Side-chain replacements in a minibinder against a bacterial SRPBCC family protein

The target is a bacterial SRPBCC family protein: MGCVTFVAATRIGAPAAEVFAWHEAPGAFAKLTPSWEPVRVLSHEGGIRDGARVSLLVGPAPFSLRWDLEHVDYQRGSSFTDIQRSGPFRYWKHVHRMIPDGPDACMLEDTIEYELPLGALGALFGGWFVRKKLRRLFEFRHAVTREACEGSTPS

The starting minibinder, our first baseline, is: MEPINFAEAQRLLAEAETGEEKAEIVARFVLTVSGLDLPPDDPNSTLGDDGDYDPETDIFTFTINKNGDDWEFTYDGRTQSYIFIKD

Here is the predicted structure of the unmutated complex.
Amino acid sequence: MGCVTFVAATRIGAPAAEVFAWHEAPGAFAKLTPSWEPVRVLSHEGGIRDGARVSLLVGPAPFSLRWDLEHVDYQRGSSFTDIQRSGPFRYWKHVHRMIPDGPDACMLEDTIEYELPLGALGALFGGWFVRKKLRRLFEFRHAVTREACEGSTPS
Amino acid sequence: MEPINFAEAQRLLAEAETGEEKAEIVARFVLTVSGLDLPPDDPNSTLGDDGDYDPETDIFTFTINKNGDDWEFTYDGRTQSYIFIKD
Repeated sequence: MGCVTFVAATRIGAPAAEVFAWHEAPGAFAKLTPSWEPVRVLSHEGGIRDGARVSLLVGPAPFSLRWDLEHVDYQRGSSFTDIQRSGPFRYWKHVHRMIPDGPDACMLEDTIEYELPLGALGALFGGWFVRKKLRRLFEFRHAVTREACEGSTPS
Repeated sequence: MEPINFAEAQRLLAEAETGEEKAEIVARFVLTVSGLDLPPDDPNSTLGDDGDYDPETDIFTFTINKNGDDWEFTYDGRTQSYIFIKD
């Protein structure tokens, strides 16, 4: 039964605290949203701190779905989490971690636990599609983060 | 088999010459990050025998099988990144 764990991790040549601070800065979510994803931010209040809310409209227009997320388990300089309050999944939890790898580098680790709603054949093919979209999304996000955080400290 | 961190895995991968060598190094690293406890001589663990390496992209993909669980792992050497999926 369909609970999936997805992990994407990338070594970033910048300190964990700096990568975390970049994620906390205003505008980070917009930079982490690729132009090819049909996503529109309806509201975003509270940054990444506990109780912050993000409401999104996902998918191409007449088939758009609302996705409401809340941030929990904030740990300064180390991690933050978003959980689904309402949306297309049966369950969604996404942990962002910046794991030190010495003083000048870290692992940026995104761990997602999710479950698709039960549905006849759609669950089987939807699972493959979701995994493919997650791969592409986090490849993009980690590249953007690397460019931002490694580029801000020129040699 | 001793766990290795990502920095050590990267150093060993730079010296590896075959897909099988790379698969073993990646397996040791995956055990570190996943917390999965695989006995080193377990015949139902196929990590060292099964990898798909593309040298043009430096991407290595393989599956870990343990007690009927499938764990999919992709390592990208150009970006020092991995994706790990348990279903």

All structures and binding outcomes here are computed predictions, not measurements.

The binder's Gln80 pairs its backbone with target Arg11 and also rests against that residue. Would the binder be expected to bind better or worse after Gln80Ser? Neither, it should be similar, so the baseline stays. Serine loses the packing but keeps the backbone hydrogen bond, which suggests that the main chain matters most here.

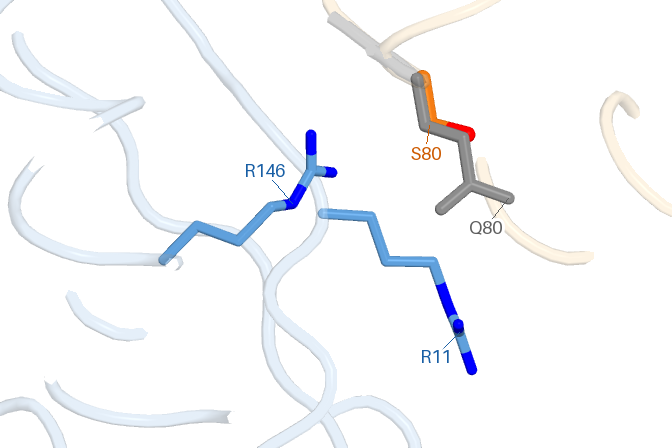
Gln80Ser near target Arg11 and Arg146, with the old side chain gray, the new one orange and target residues blue. Each close-up shows one of several predicted models, with close polar atoms joined by dashes; only those that persist from model to model count as bonds in the text.

On the same binder strand, Ser81 touches target Thr10, while Phe84 lies against target Val7 and pairs with its backbone. Hypothetically, would Ser81Phe/Phe84Asn make binding worse or better? Much worse, the prediction says. No reliable pose emerges, so there are no contacts to tell us which replacement is responsible.

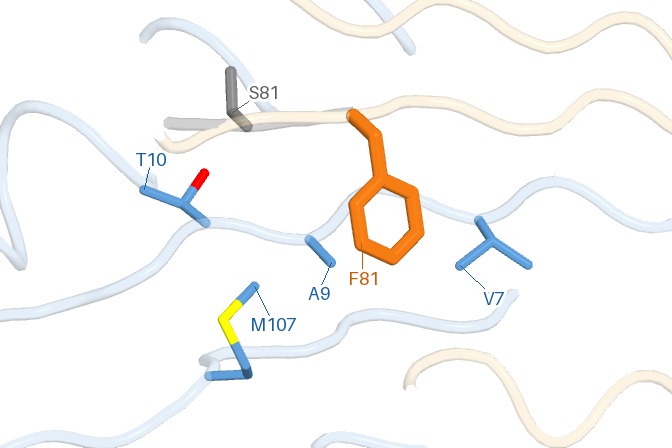
Ser81Phe with target Val7, Ala9, Thr10 and Met107.

The binder's Phe6, in its first helix, leans on target Arg11 and Met107. What does Phe6Glu/Phe84Pro, which also alters the partner of target Val7, do to predicted affinity? It lowers it sharply, and the binder cannot be placed with confidence. Proline lacks the amide hydrogen used in strand pairing, and glutamate puts a charge where a ring was, so either could be at fault.

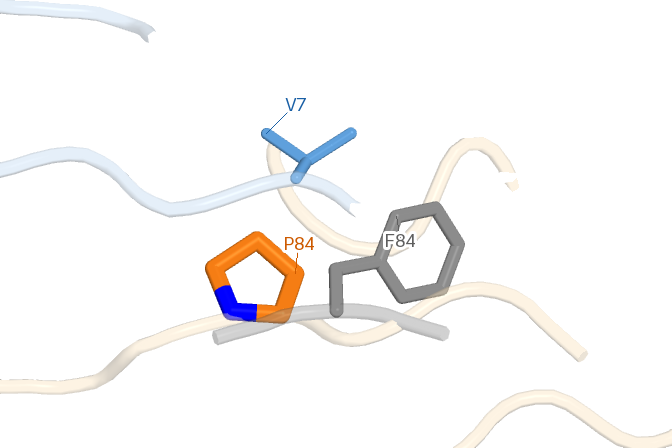
Phe84Pro beside target Val7, with the variant laid onto the baseline's pose.

Binder Glu72 forms a salt bridge with target Arg135, and binder Ile83 nestles among target Phe6, Ala8 and Arg135. Should we prioritize Glu72Phe/Ile83Glu when choosing binders to make? No, predicted binding falls. Phe72 finds no lasting contact. Glu83 bridges to Arg135, but loses target Phe6 and sits near the like charge of target Glu139. These costs may outweigh both that bridge and a new hydrogen bond from binder Tyr82 to target Glu109.

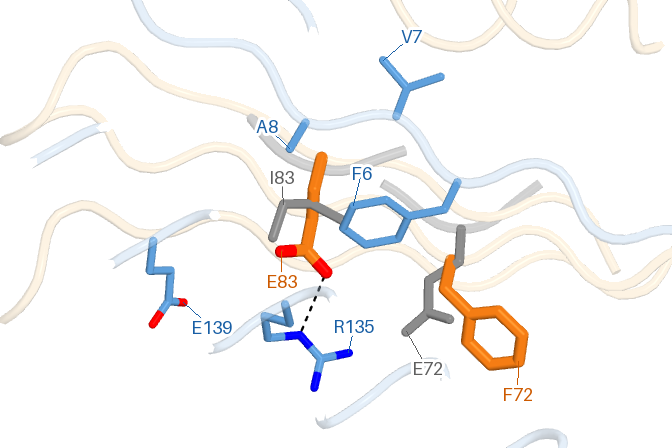
Glu72Phe/Ile83Glu with target Phe6, Ala8, Arg135 and Glu139.

Binder Tyr82 covers target Val7 and Ala9 and pairs with the Ala9 backbone, while binder Lys86 pairs with target Thr5. Is Tyr82Gly/Lys86Leu predicted to improve on the baseline? No, it is a long step backward. Both backbone bonds survive, but the tyrosine's packing is gone. Trading a ring for flexible glycine is a plausible cause, though this round does not isolate it.

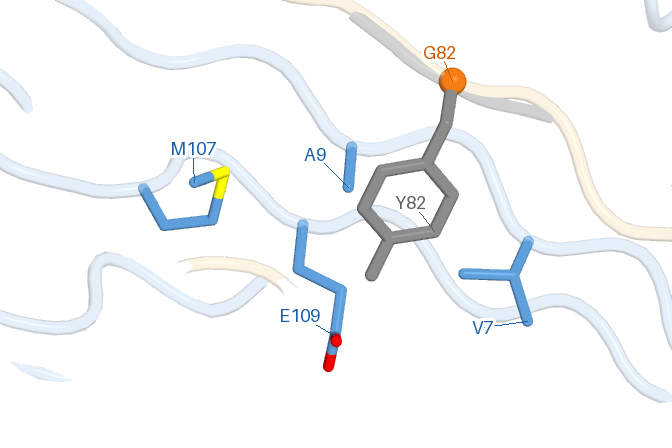
Tyr82Gly with target Val7, Ala9, Met107 and Glu109.

Thr79, in a binder loop, makes a backbone hydrogen bond to target Arg146. Would modelled binding be better or worse after Thr79Gln/Phe84Glu, which also takes the ring off target Val7? About the same, and the baseline stands. Gln79 adds a hydrogen bond to Arg146, while Glu84 keeps only the backbone pairing. The effects may cancel, or both may be small.

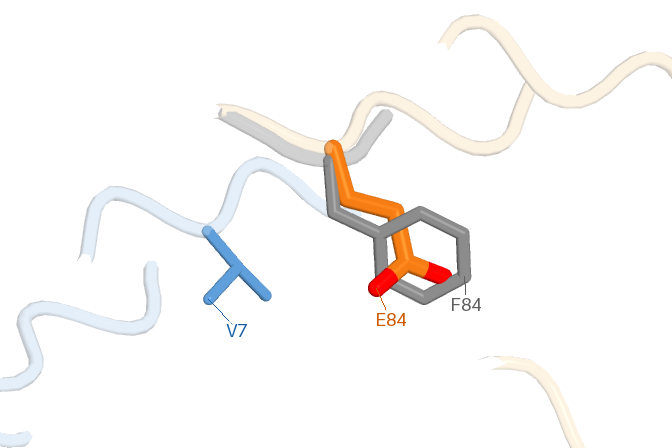
Phe84Glu beside target Val7.

Return to binder Phe6, against target Arg11 and Met107, and binder Tyr82, over target Val7 and Ala9. Would Phe6Ile/Tyr82Asp make this a worse binder or a better one? Far worse in the prediction, with no trustworthy pose. Losing both aromatic rings may strip away too much packing, but we cannot separate their effects.

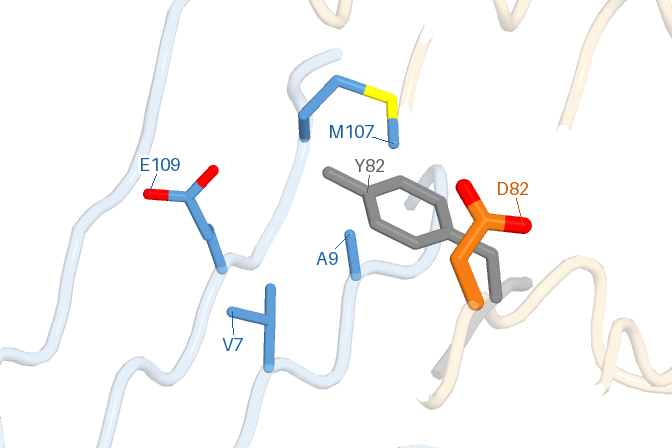
Tyr82Asp with target Val7, Ala9, Met107 and Glu109.

What does Phe84Ala alone, cutting the ring that lies on target Val7 down to a methyl group, do to computed affinity? It raises it, and this variant becomes the baseline. The backbone bond holds, and contacts appear elsewhere: binder Gly35 bonds through its backbone to target Glu109, binder Leu36 meets Val7, and binder Trp71 meets target Thr5. In exchange, the binder's Phe6, Glu72 and Gln80 lose their side-chain contacts with target Met107, Arg135 and Arg11, respectively. A small residue probably leaves room for the loop carrying Leu36 to settle onto the target.

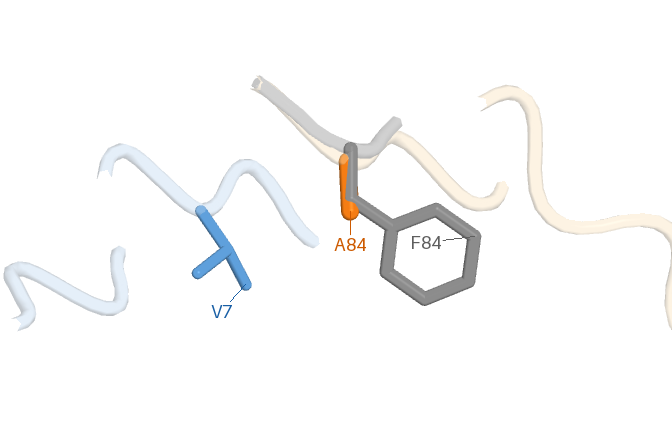
Phe84Ala beside target Val7.

Binder Ala84 now pairs with target Val7, and binder Lys86 both pairs with and touches target Thr5. Does Ala84Phe/Lys86Leu deserve priority? No, binding is expected to fall. Leu86 keeps only the backbone bond. Several earlier contacts return with the ring, but those of binder Gly35, Leu36 and Trp71 vanish. Restored bulk at position 84 could explain this without any harm from the leucine.

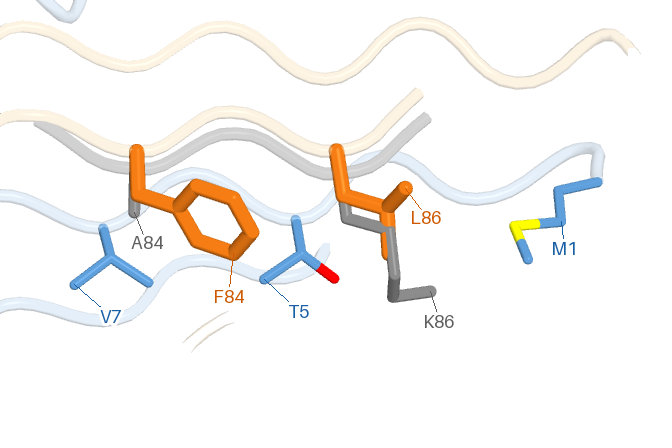
Ala84Phe/Lys86Leu with target Met1, Thr5 and Val7.

Binder Leu36 sits on target Val7, whereas binder Thr74 only grazes target Arg135. Is Leu36Lys/Thr74Arg a predicted improvement? No, a step backward. Arg74 gains a salt bridge to target Glu139, but Lys36 makes no stable contact and binder Gly35 loses its bond to target Glu109. The loop's hold seems to be worth more than the new charge pair.

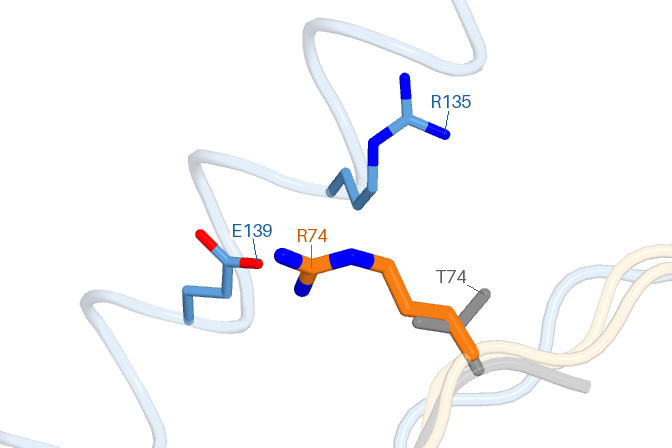
Thr74Arg with target Arg135 and Glu139.

In this baseline, binder Tyr82 rests on target Ala9 and Met107, and binder Ile85 on target Phe6 and Arg131. Should we expect better or worse binding after Tyr82Ala/Ile85Leu? Much worse. Leu85 keeps the same partners, but Ala82 retains only its backbone bond, and binder Gly35 and Leu36 lose their contacts. Suspicion again falls on removing the tyrosine, although it comes with another replacement.

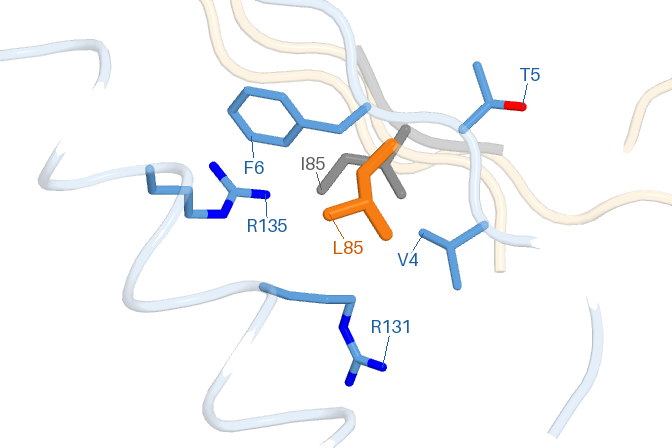
Ile85Leu with target Val4, Thr5, Phe6, Arg131 and Arg135.

Binder Trp71 touches target Thr5, and binder Ser81 touches target Thr10. Would Trp71Gln/Ser81Phe weaken or strengthen binding? It is predicted to weaken it greatly, leaving no dependable pose. Both rounds containing Phe81 end this way, hinting that a large ring does not fit there, though losing the tryptophan may also matter.

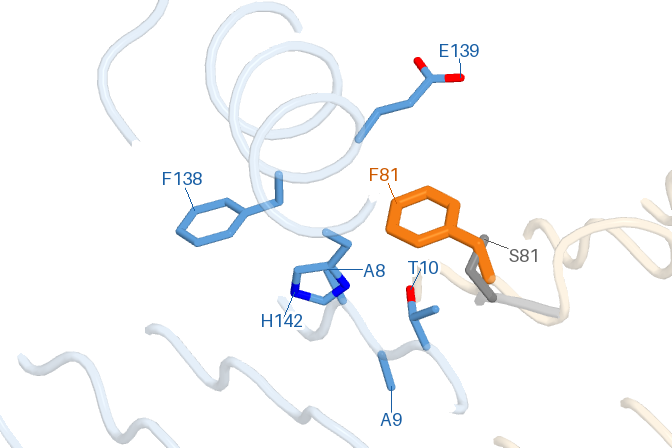
Ser81Phe with target Ala8, Ala9, Thr10, Phe138, Glu139 and His142.

At the binder's tip, Asp87 just brushes target Cys3, Val4 and Arg131. What does Asp87Trp do to predicted affinity? It lowers it. Tryptophan lies against Val4 and Arg131, and binder Glu72 and Gln80 regain their earlier contacts, yet Gly35 and Leu36 lose theirs. Perhaps accommodating the large ring shifts the binder and lifts that loop away.

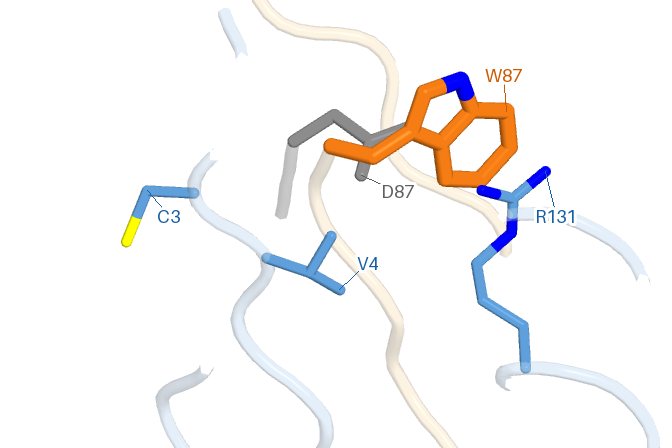
Asp87Trp with target Cys3, Val4 and Arg131.

Take that lightly engaged Asp87 together with its neighbor Lys86, which lies along target Thr5. Should Lys86Phe/Asp87Gln be a priority to make? Yes, predicted binding rises greatly, and this becomes the baseline. Phe86 keeps the backbone pairing, while Gln87 touches target Val4 and hydrogen-bonds to target Arg131. Binder Ser34 gains a bond to target Glu109, and binder Ala84 closes onto target Val7. Glutamine's reach and polar end may suit this spot, but the credit belongs to the pair.

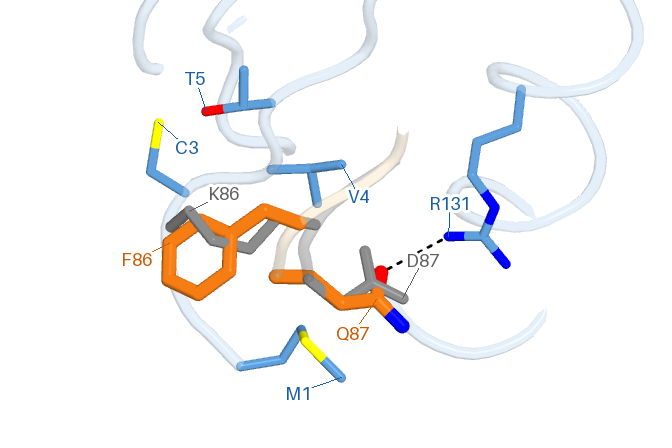
Lys86Phe/Asp87Gln with target Met1, Cys3, Val4, Thr5 and Arg131.

With binder Ala84 now touching target Val7, is Ala84Met predicted to improve on the baseline? No, it is a large step back. Methionine still contacts and pairs with Val7, and binder Phe6 regains target Met107. However, binder Val33 leaves Met107, and binder Ser34 and Gly35 lose target Glu109. As with phenylalanine, bulk here appears to displace the loop.

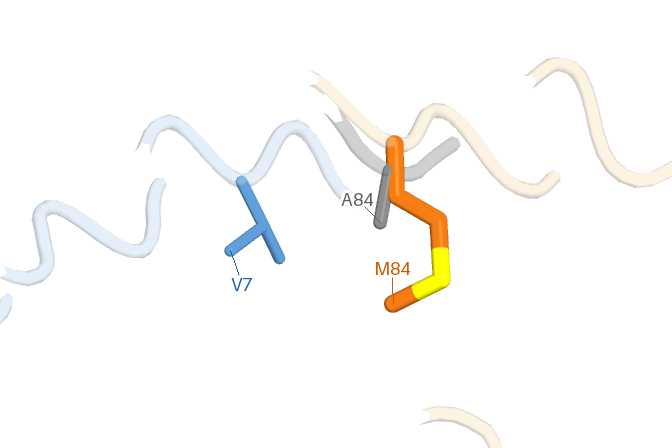
Ala84Met beside target Val7.

Phe29, in the binder's second helix, skims target Arg11, Asp101 and Met107, while binder Ser45 has no regular partner on the target. Would binding be better or worse after Phe29Tyr/Ser45Val? Better, by prediction, and both replacements are kept. Tyr29 hydrogen-bonds to Asp101 and settles against it and Met107. The added hydroxyl is the likelier cause, since Val45 makes no steady contact, though valine could help by stabilizing its own strand.

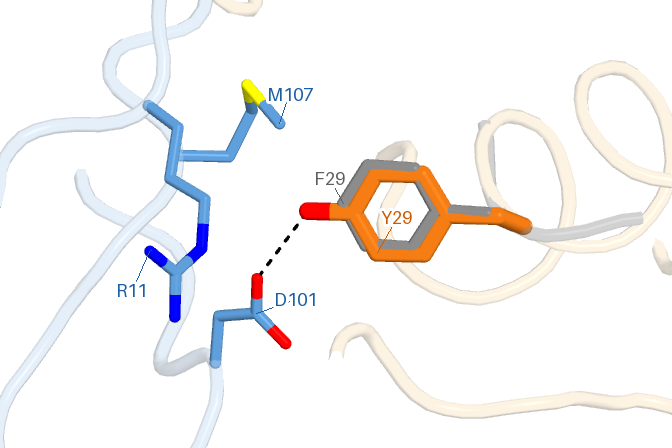
Phe29Tyr with target Arg11, Asp101 and Met107.

The best design overall carries Phe29Tyr/Ser45Val/Phe84Ala/Lys86Phe/Asp87Gln. It has a confidently modelled interface and is predicted to bind far better than the start. Its sequence is: MEPINFAEAQRLLAEAETGEEKAEIVARYVLTVSGLDLPPDDPNVTLGDDGDYDPETDIFTFTINKNGDDWEFTYDGRTQSYIAIFQ

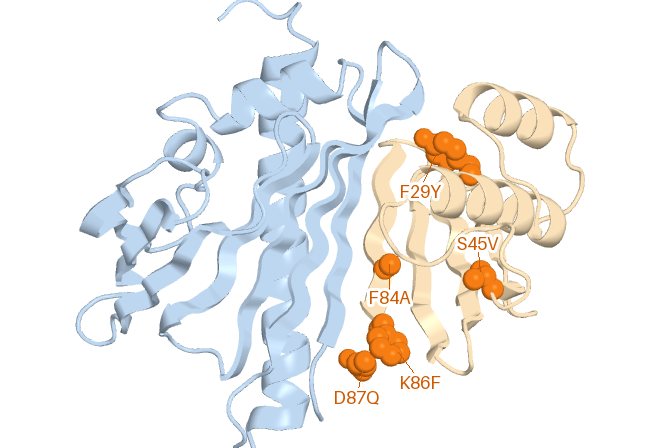
The final complex, with the target pale blue, the binder pale orange and side chains that differ from the start as orange spheres.

So what does this target want? The predictions favor a binder strand whose positions 80, 82, 84 and 86 pair with the backbone of target Arg11, Ala9, Val7 and Thr5. Along it, the clearest preference is for alanine at 84, apparently making room for binder Ser34 and Gly35 to reach target Glu109 and for a hydrophobic Leu36 to cover Val7.

Paired replacements suggest, less firmly, a small residue at binder position 81, tyrosine at 82 and a hydrophobic side chain at 83, which shares target Phe6 with binder Ile85. They also favor Phe86 together with Gln87 near target Arg131, and a tyrosine at 29 to bond with target Asp101. The things to avoid appear to be bulk at 81 or 84, proline or glycine within the pairing strand, an acid at 83, and tryptophan at 87. Above all, the predictions disfavor a local contact gained at the expense of the binder's loop at positions 34 to 36.